# Binding a minibinder to ribosomal protein uS17

The target was bacterial uS17, an RNA-binding protein of the small ribosomal subunit. The site examined here spanned several strands and their neighboring loops, where basic and aromatic side chains were plentiful.

Target sequence: MATEDSATGTERNTRKMREGVVYSAKMDKTAIVEVTRRSRHPQYSKTVQHRARYYVHDEENTLNAGDRVRIAETRPLSKNKRWRLVDVLERAR

Starting binder, a helical protein of 88 residues: GKYMRERLKELLPEYKERILEIAKENGDMIEPVKEAFDYYDYNAEYLSDKQIEEMLGYLDDLKSVTDLEEALNVLNEMSDIVEDALAQ

All structures and outcomes below were computed, and none was measured. Every replacement was made in the binder, on the best design so far. For the starting design, the prediction could not settle on a position against the target.

## 1. Y46Q and S79Y

Y46Q exchanged an aromatic ring in helix 2 for an amide, and S79Y put a ring in place of a small hydroxyl side chain in helix 4. Neither original residue had a known partner. Versus the starting design, the pair was predicted to bind worse. Its placement was also uncertain, so no contact explained the result, and it was dropped.

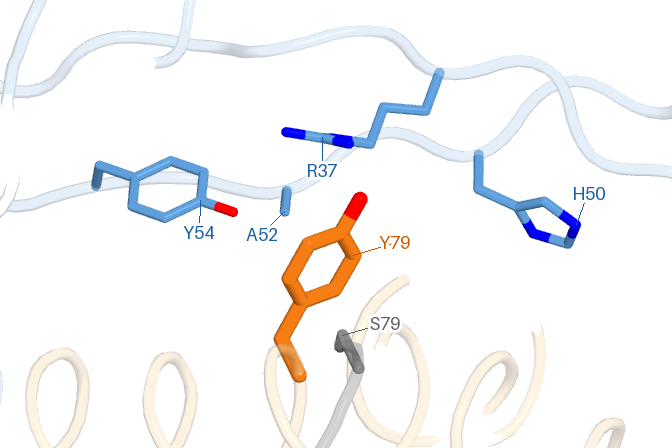
S79Y near target R37, H50, A52 and Y54, with the old side chain in gray, the new one in orange and target residues in blue. Throughout, dashed lines are the polar contacts of just the one model drawn; the description keeps to bonds found in a majority of the models.

## 2. N76V and E83K

In helix 4, N76V removed a hydrogen-bonding amide and E83K reversed a charge, both at positions without assignable contacts. In comparison to the starting design, this binder showed a loss of predicted affinity. It found no definite orientation. Added positive charge may have suited the basic target poorly, but the two replacements could not be separated.

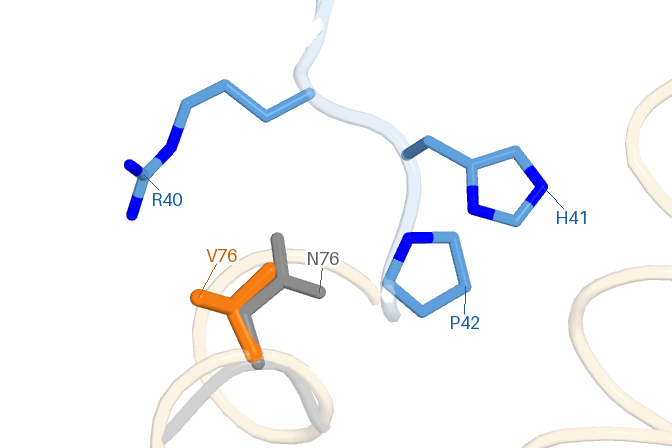
N76V in a superposed view with target R40, H41 and P42.

## 3. E83K and L86I

E83K was next combined with L86I, which moved a side-chain branch closer to the backbone of helix 4. The partners of both original residues were unknown. With these replacements, binding was expected to be poorer. The complex again remained ill defined, offering no structural explanation, and the starting design was retained.

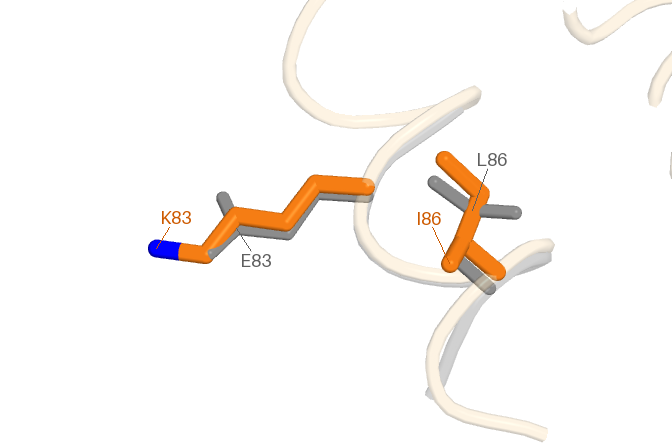
L86I and E83K in a superposed view, with no target residue near enough to be drawn.

## 4. P32A and Y46S

P32A and Y46S replaced a proline and a tyrosine in helix 2, neither with established contacts. The predicted effect on binding was favorable, and this became the best design so far.

The binder now took a defined position, with A32 resting against target R53 and S46 just grazing target P42. Alanine may have steadied the helix, or serine may have relieved crowding. Neither could be credited alone, and removing the same tyrosine had not been enough in design 1.

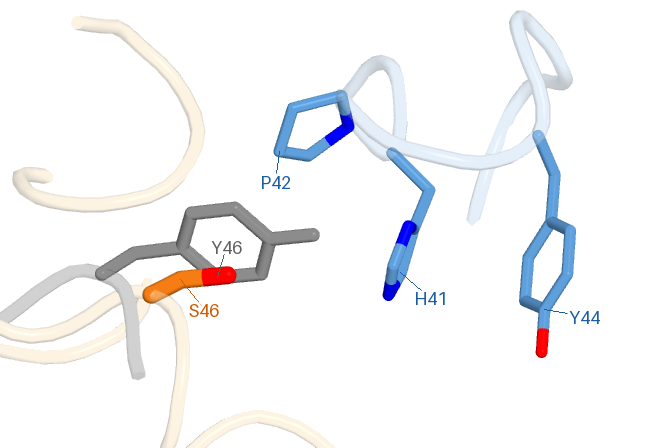
Y46S beside target H41, P42 and Y44.

## 5. E35V and E83K

E35V in helix 2 was paired with E83K in helix 4. Binder E35 had lain against target R51, forming a salt bridge to it and a hydrogen bond to its backbone, while E83 had touched target R37. Much weaker binding was computed for the pair, and the defined placement disappeared. Valine could make neither polar bond, and lysine would face a like charge, so either might have been responsible.

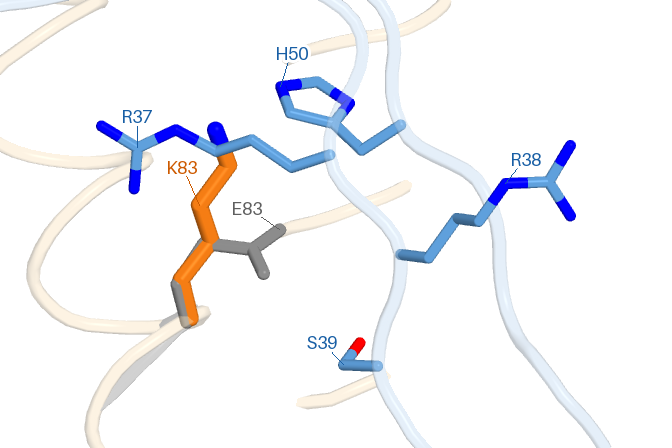
E83K in a superposed view with target R37, R38, S39 and H50.

## 6. E70K and E83R

E70K and E83R made two acidic positions in helix 4 basic. E70 had contacted target N80, and E83 target R37. Versus the best design so far, this one was predicted to bind far worse. No reliable arrangement emerged. The double reversal probably turned attraction to a basic surface into repulsion, although the share of each replacement was unknown.

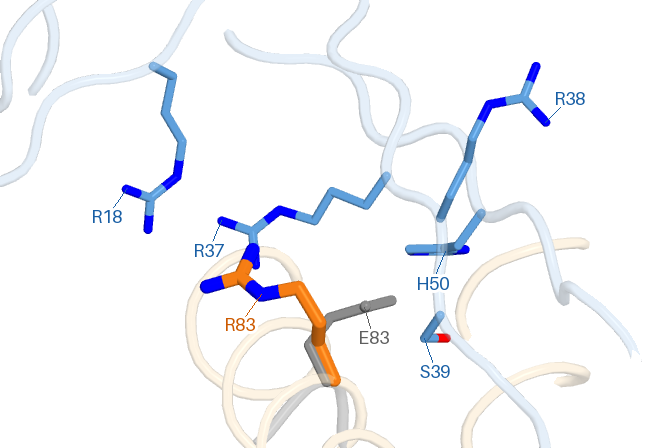
E83R in a superposed view with target R18, R37, S39 and H50.

## 7. Y39H

Y39H altered only the helix 2 tyrosine that had leaned against target H50. In comparison to the best design so far, the binder showed a large loss of predicted affinity, and its position became uncertain. Histidine is smaller and more polar than tyrosine, so this contact seemed to need a broader, more hydrophobic ring.

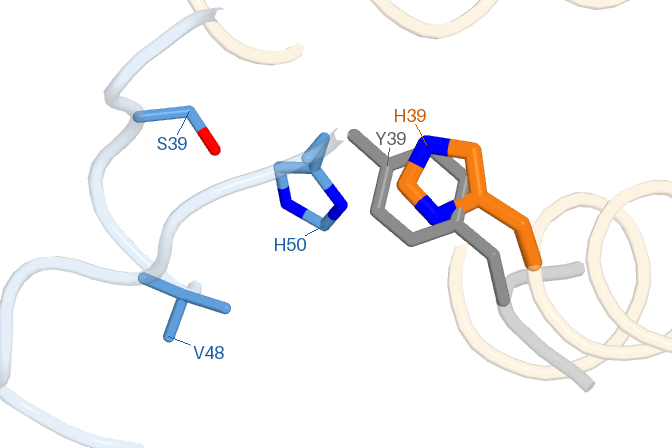
Y39H beside target S39, V48 and H50.

## 8. E35R

E35R reversed the charge of the helix 2 glutamate that had been paired with target R51 and hydrogen-bonded to its backbone. With this replacement alone, binding was expected to be much poorer. The binder could no longer be placed reliably. Losing the carboxylate's bonds was the likely cause, perhaps aggravated by setting one arginine opposite another.

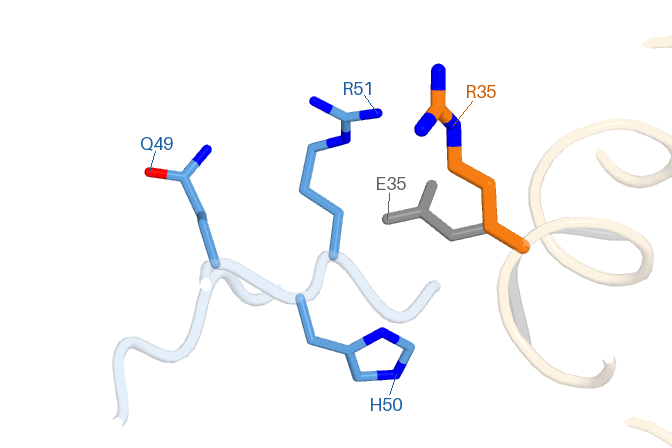
E35R in a superposed view with target Q49, H50 and R51.

## 9. Y39T and L86Q

Y39T shortened the helix 2 side chain that had met target H50. L86Q made polar a helix 4 residue that had rested on target S39 and P42. The predicted effect was strongly unfavorable, and no dependable complex remained. Both replacements reduced the nonpolar surface available for contact. Design 7 suggested that losing the tyrosine could have sufficed, leaving the cost of L86Q unresolved.

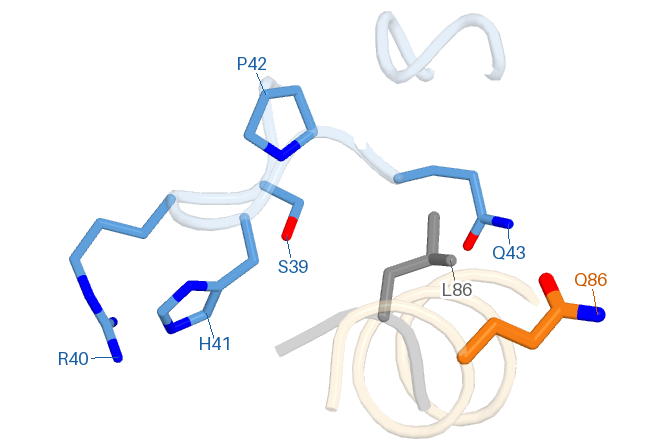
L86Q beside target S39, R40, H41 and P42.

## 10. E69Q and S79N

In helix 4, E69Q neutralized a glutamate that had touched target Y55, N80 and K81, and S79N enlarged a serine hydrogen-bonded to target H50. Far weaker binding was computed for this design, which had no settled orientation. Modest as they were, the replacements may have removed attraction to the lysine or upset the geometry of the hydrogen bond. Design 4 remained the best design so far.

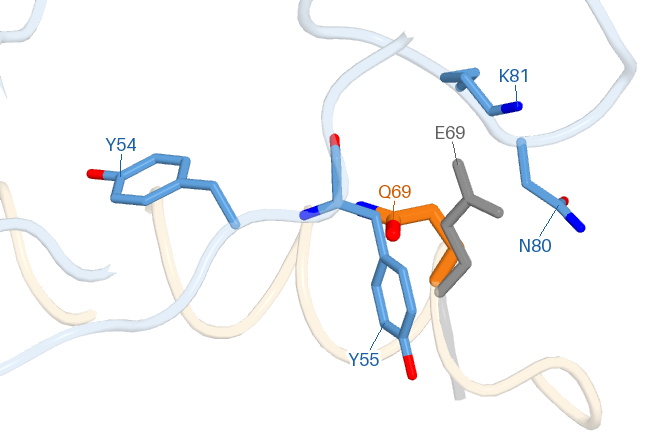
E69Q in a superposed view with target Y54, Y55, N80 and K81.

## 11. M29L and N43S

M29L changed a loop methionine that had lain against target I32, R53 and Y55. N43S shortened a helix 2 asparagine hydrogen-bonded to target H41. Versus the best design so far, the pair was predicted to bind better, and both were carried forward.

L29 nestled against target Y23, I32 and Y55, and binder L72 gained a contact with target R53. S43 had no consistent partner, so the asparagine's hydrogen bond was apparently dispensable. The less flexible leucine may have fitted the hydrophobic patch better, but it was never tested alone.

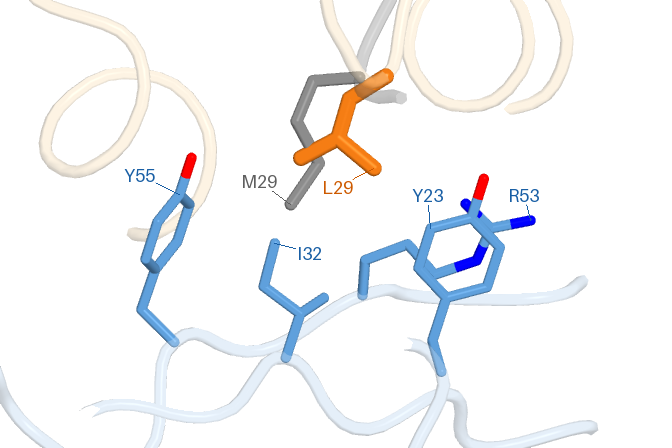
M29L beside target Y23, I32, R53 and Y55.

## 12. E35A and E77L

E35A removed the helix 2 salt bridge to target R51. E77L replaced a helix 4 glutamate that had paired with target K16 while sitting near the like-charged target E73. In comparison to the best design so far, this binder showed a large loss of predicted affinity, and its placement was doubtful. Any relief of repulsion was probably outweighed by the lost salt bridges.

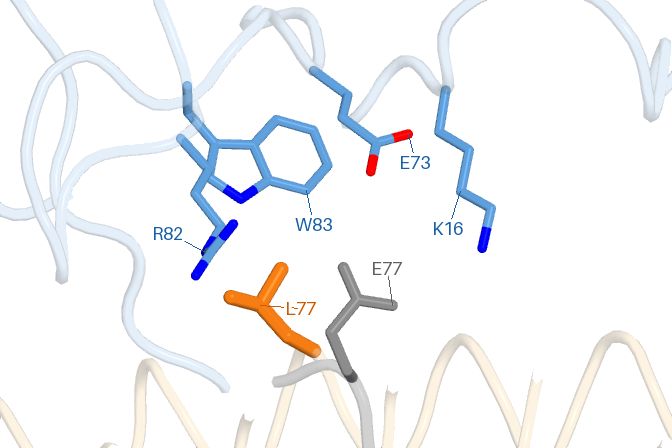
E77L beside target K16, E73, R82 and W83.

## 13. A36S and L72I

A36S added a hydroxyl to a helix 2 residue that had only brushed target H50. L72I reshaped a helix 4 side chain in contact with target R53 and Y55. With both made, binding was expected to be much poorer. The prediction gave no trustworthy contacts to explain this. Both new residues favor helices less than those they replaced, and isoleucine may also have filled the space differently.

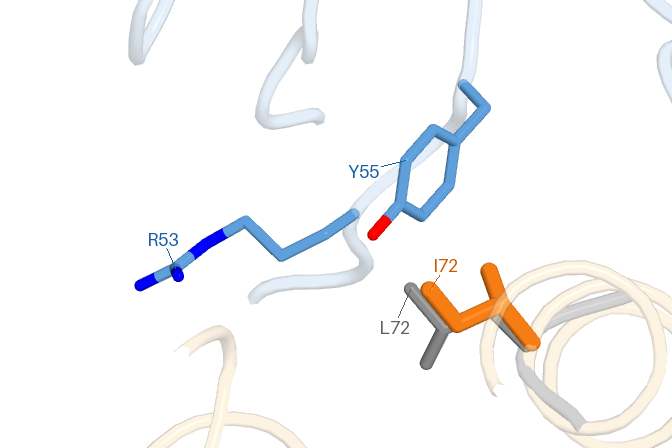
L72I in a superposed view with target R53 and Y55.

## 14. L72F

L72F put an aromatic ring at the helix 4 position where leucine had touched target R53 and Y55. The predicted effect was favorable, making this the best design so far.

F72 kept the same partners. Elsewhere, binder D28 gained a hydrogen bond to target Y23, binder Y42 met target Y44, and binder E69 formed a salt bridge with target K81. A flat ring can lie against both arginine and tyrosine, and it probably seated the binder better than an aliphatic side chain did.

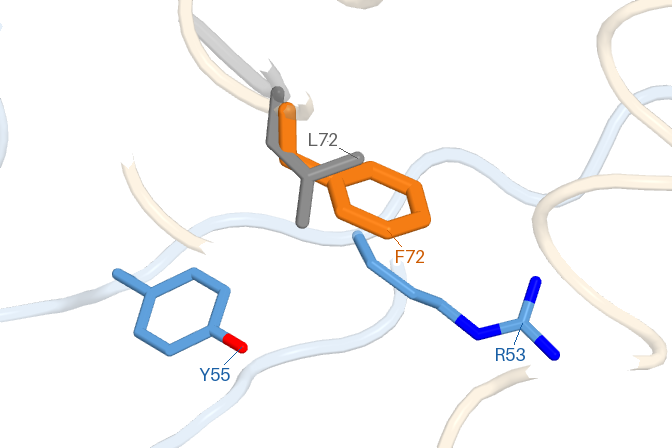
L72F beside target R53 and Y55.

## 15. D41E and E69K

D41E lengthened a helix 2 residue without a lasting target contact. E69K reversed the charge of the helix 4 residue that had touched target Y55 and N80 and paired with target K81. Weaker binding was computed, and the design was set aside.

E41 still had no regular partner. K69 kept target Y55 but lost N80 and the salt bridge, and it lay near target R82. Binder L29 traded target Y23 for I32, and binder N73 lost its hydrogen bond to the backbone of target N80. Binder D61 and S64 gained hydrogen bonds to target S78 and K79, respectively, evidently without compensating. The charge reversal was the likelier cause, though it was not isolated.

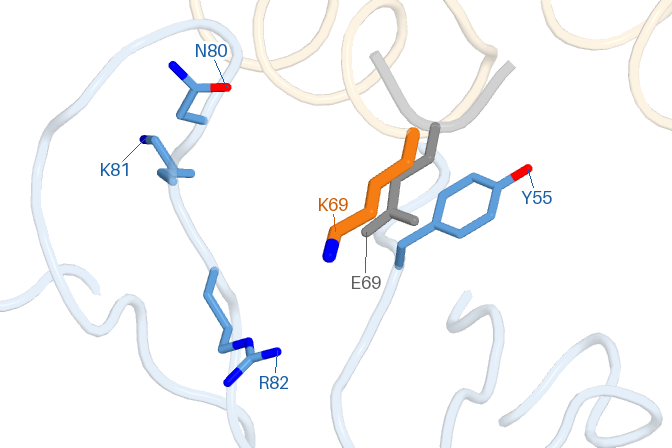
E69K beside target Y55, N80, K81 and R82.

## 16. D61T and E69K

E69K, at the position contacting target Y55, N80 and K81, was here joined by D61T in helix 3, where the aspartate had lacked a stable partner. Versus the best design so far, the pair was predicted to bind far worse, and the binder lost its defined position. The lysine probably met repulsion again. Removing D61, which had found a hydrogen bond in design 15, may have deepened the loss.

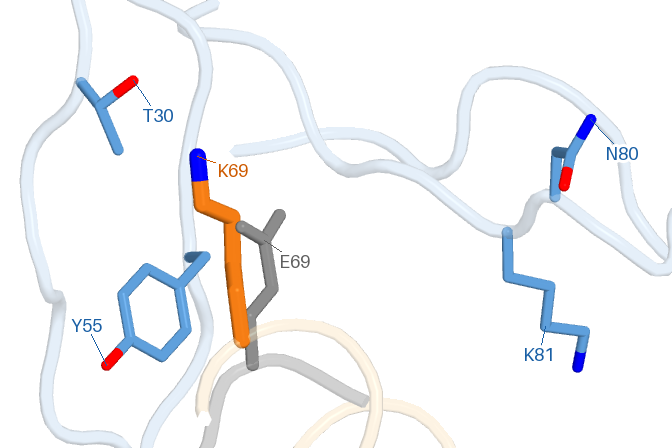
E69K beside target T30, Y55, N80 and K81.

## What the predictions favored

Design 14 was the best overall, carrying M29L, P32A, N43S, Y46S and L72F. It was predicted to bind far better than the starting design, through a confidently modelled interface.

Final sequence: GKYMRERLKELLPEYKERILEIAKENGDLIEAVKEAFDYYDYSAESLSDKQIEEMLGYLDDLKSVTDLEEAFNVLNEMSDIVEDALAQ

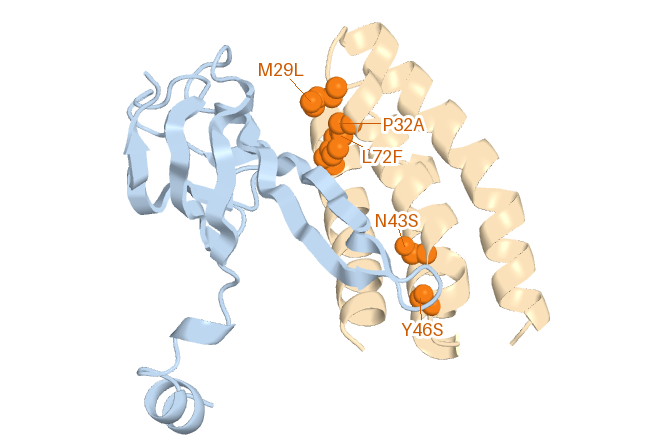
The whole final complex, with the target in pale blue, the binder in pale orange and side chains that differ from the start as orange spheres.

The predictions favored nonpolar side chains over target Y23, R53 and Y55: leucine at binder position 29, alanine at 32 and an aromatic ring at 72. Along the neighboring surface, binder Y39 covered target V48 and H50, Y42 met target H41, Y44 and V48, and L86 touched target S39 and H41. Single replacements supported phenylalanine at 72 and tyrosine at 39 most directly.

Acidic side chains on helix 4 matched the target's positive charges. Binder E69 paired with target K81, E77 with K16, D80 with K16, R18 and R37, and E83 with R37. Short polar residues added hydrogen bonds, from binder D28 to target Y23, S79 to H50, and N73 and N76 to the backbone of N80 and R53, respectively. Binder E35 was absent from the final contacts, yet every design that replaced it fared far worse.

The predictions argued against a smaller, more polar residue at binder position 39 and against positive charge at 35. On the evidence of paired replacements, they also disfavored positive charge at 69, 70 and 83, and the removal of acids that faced the target's lysines and arginines.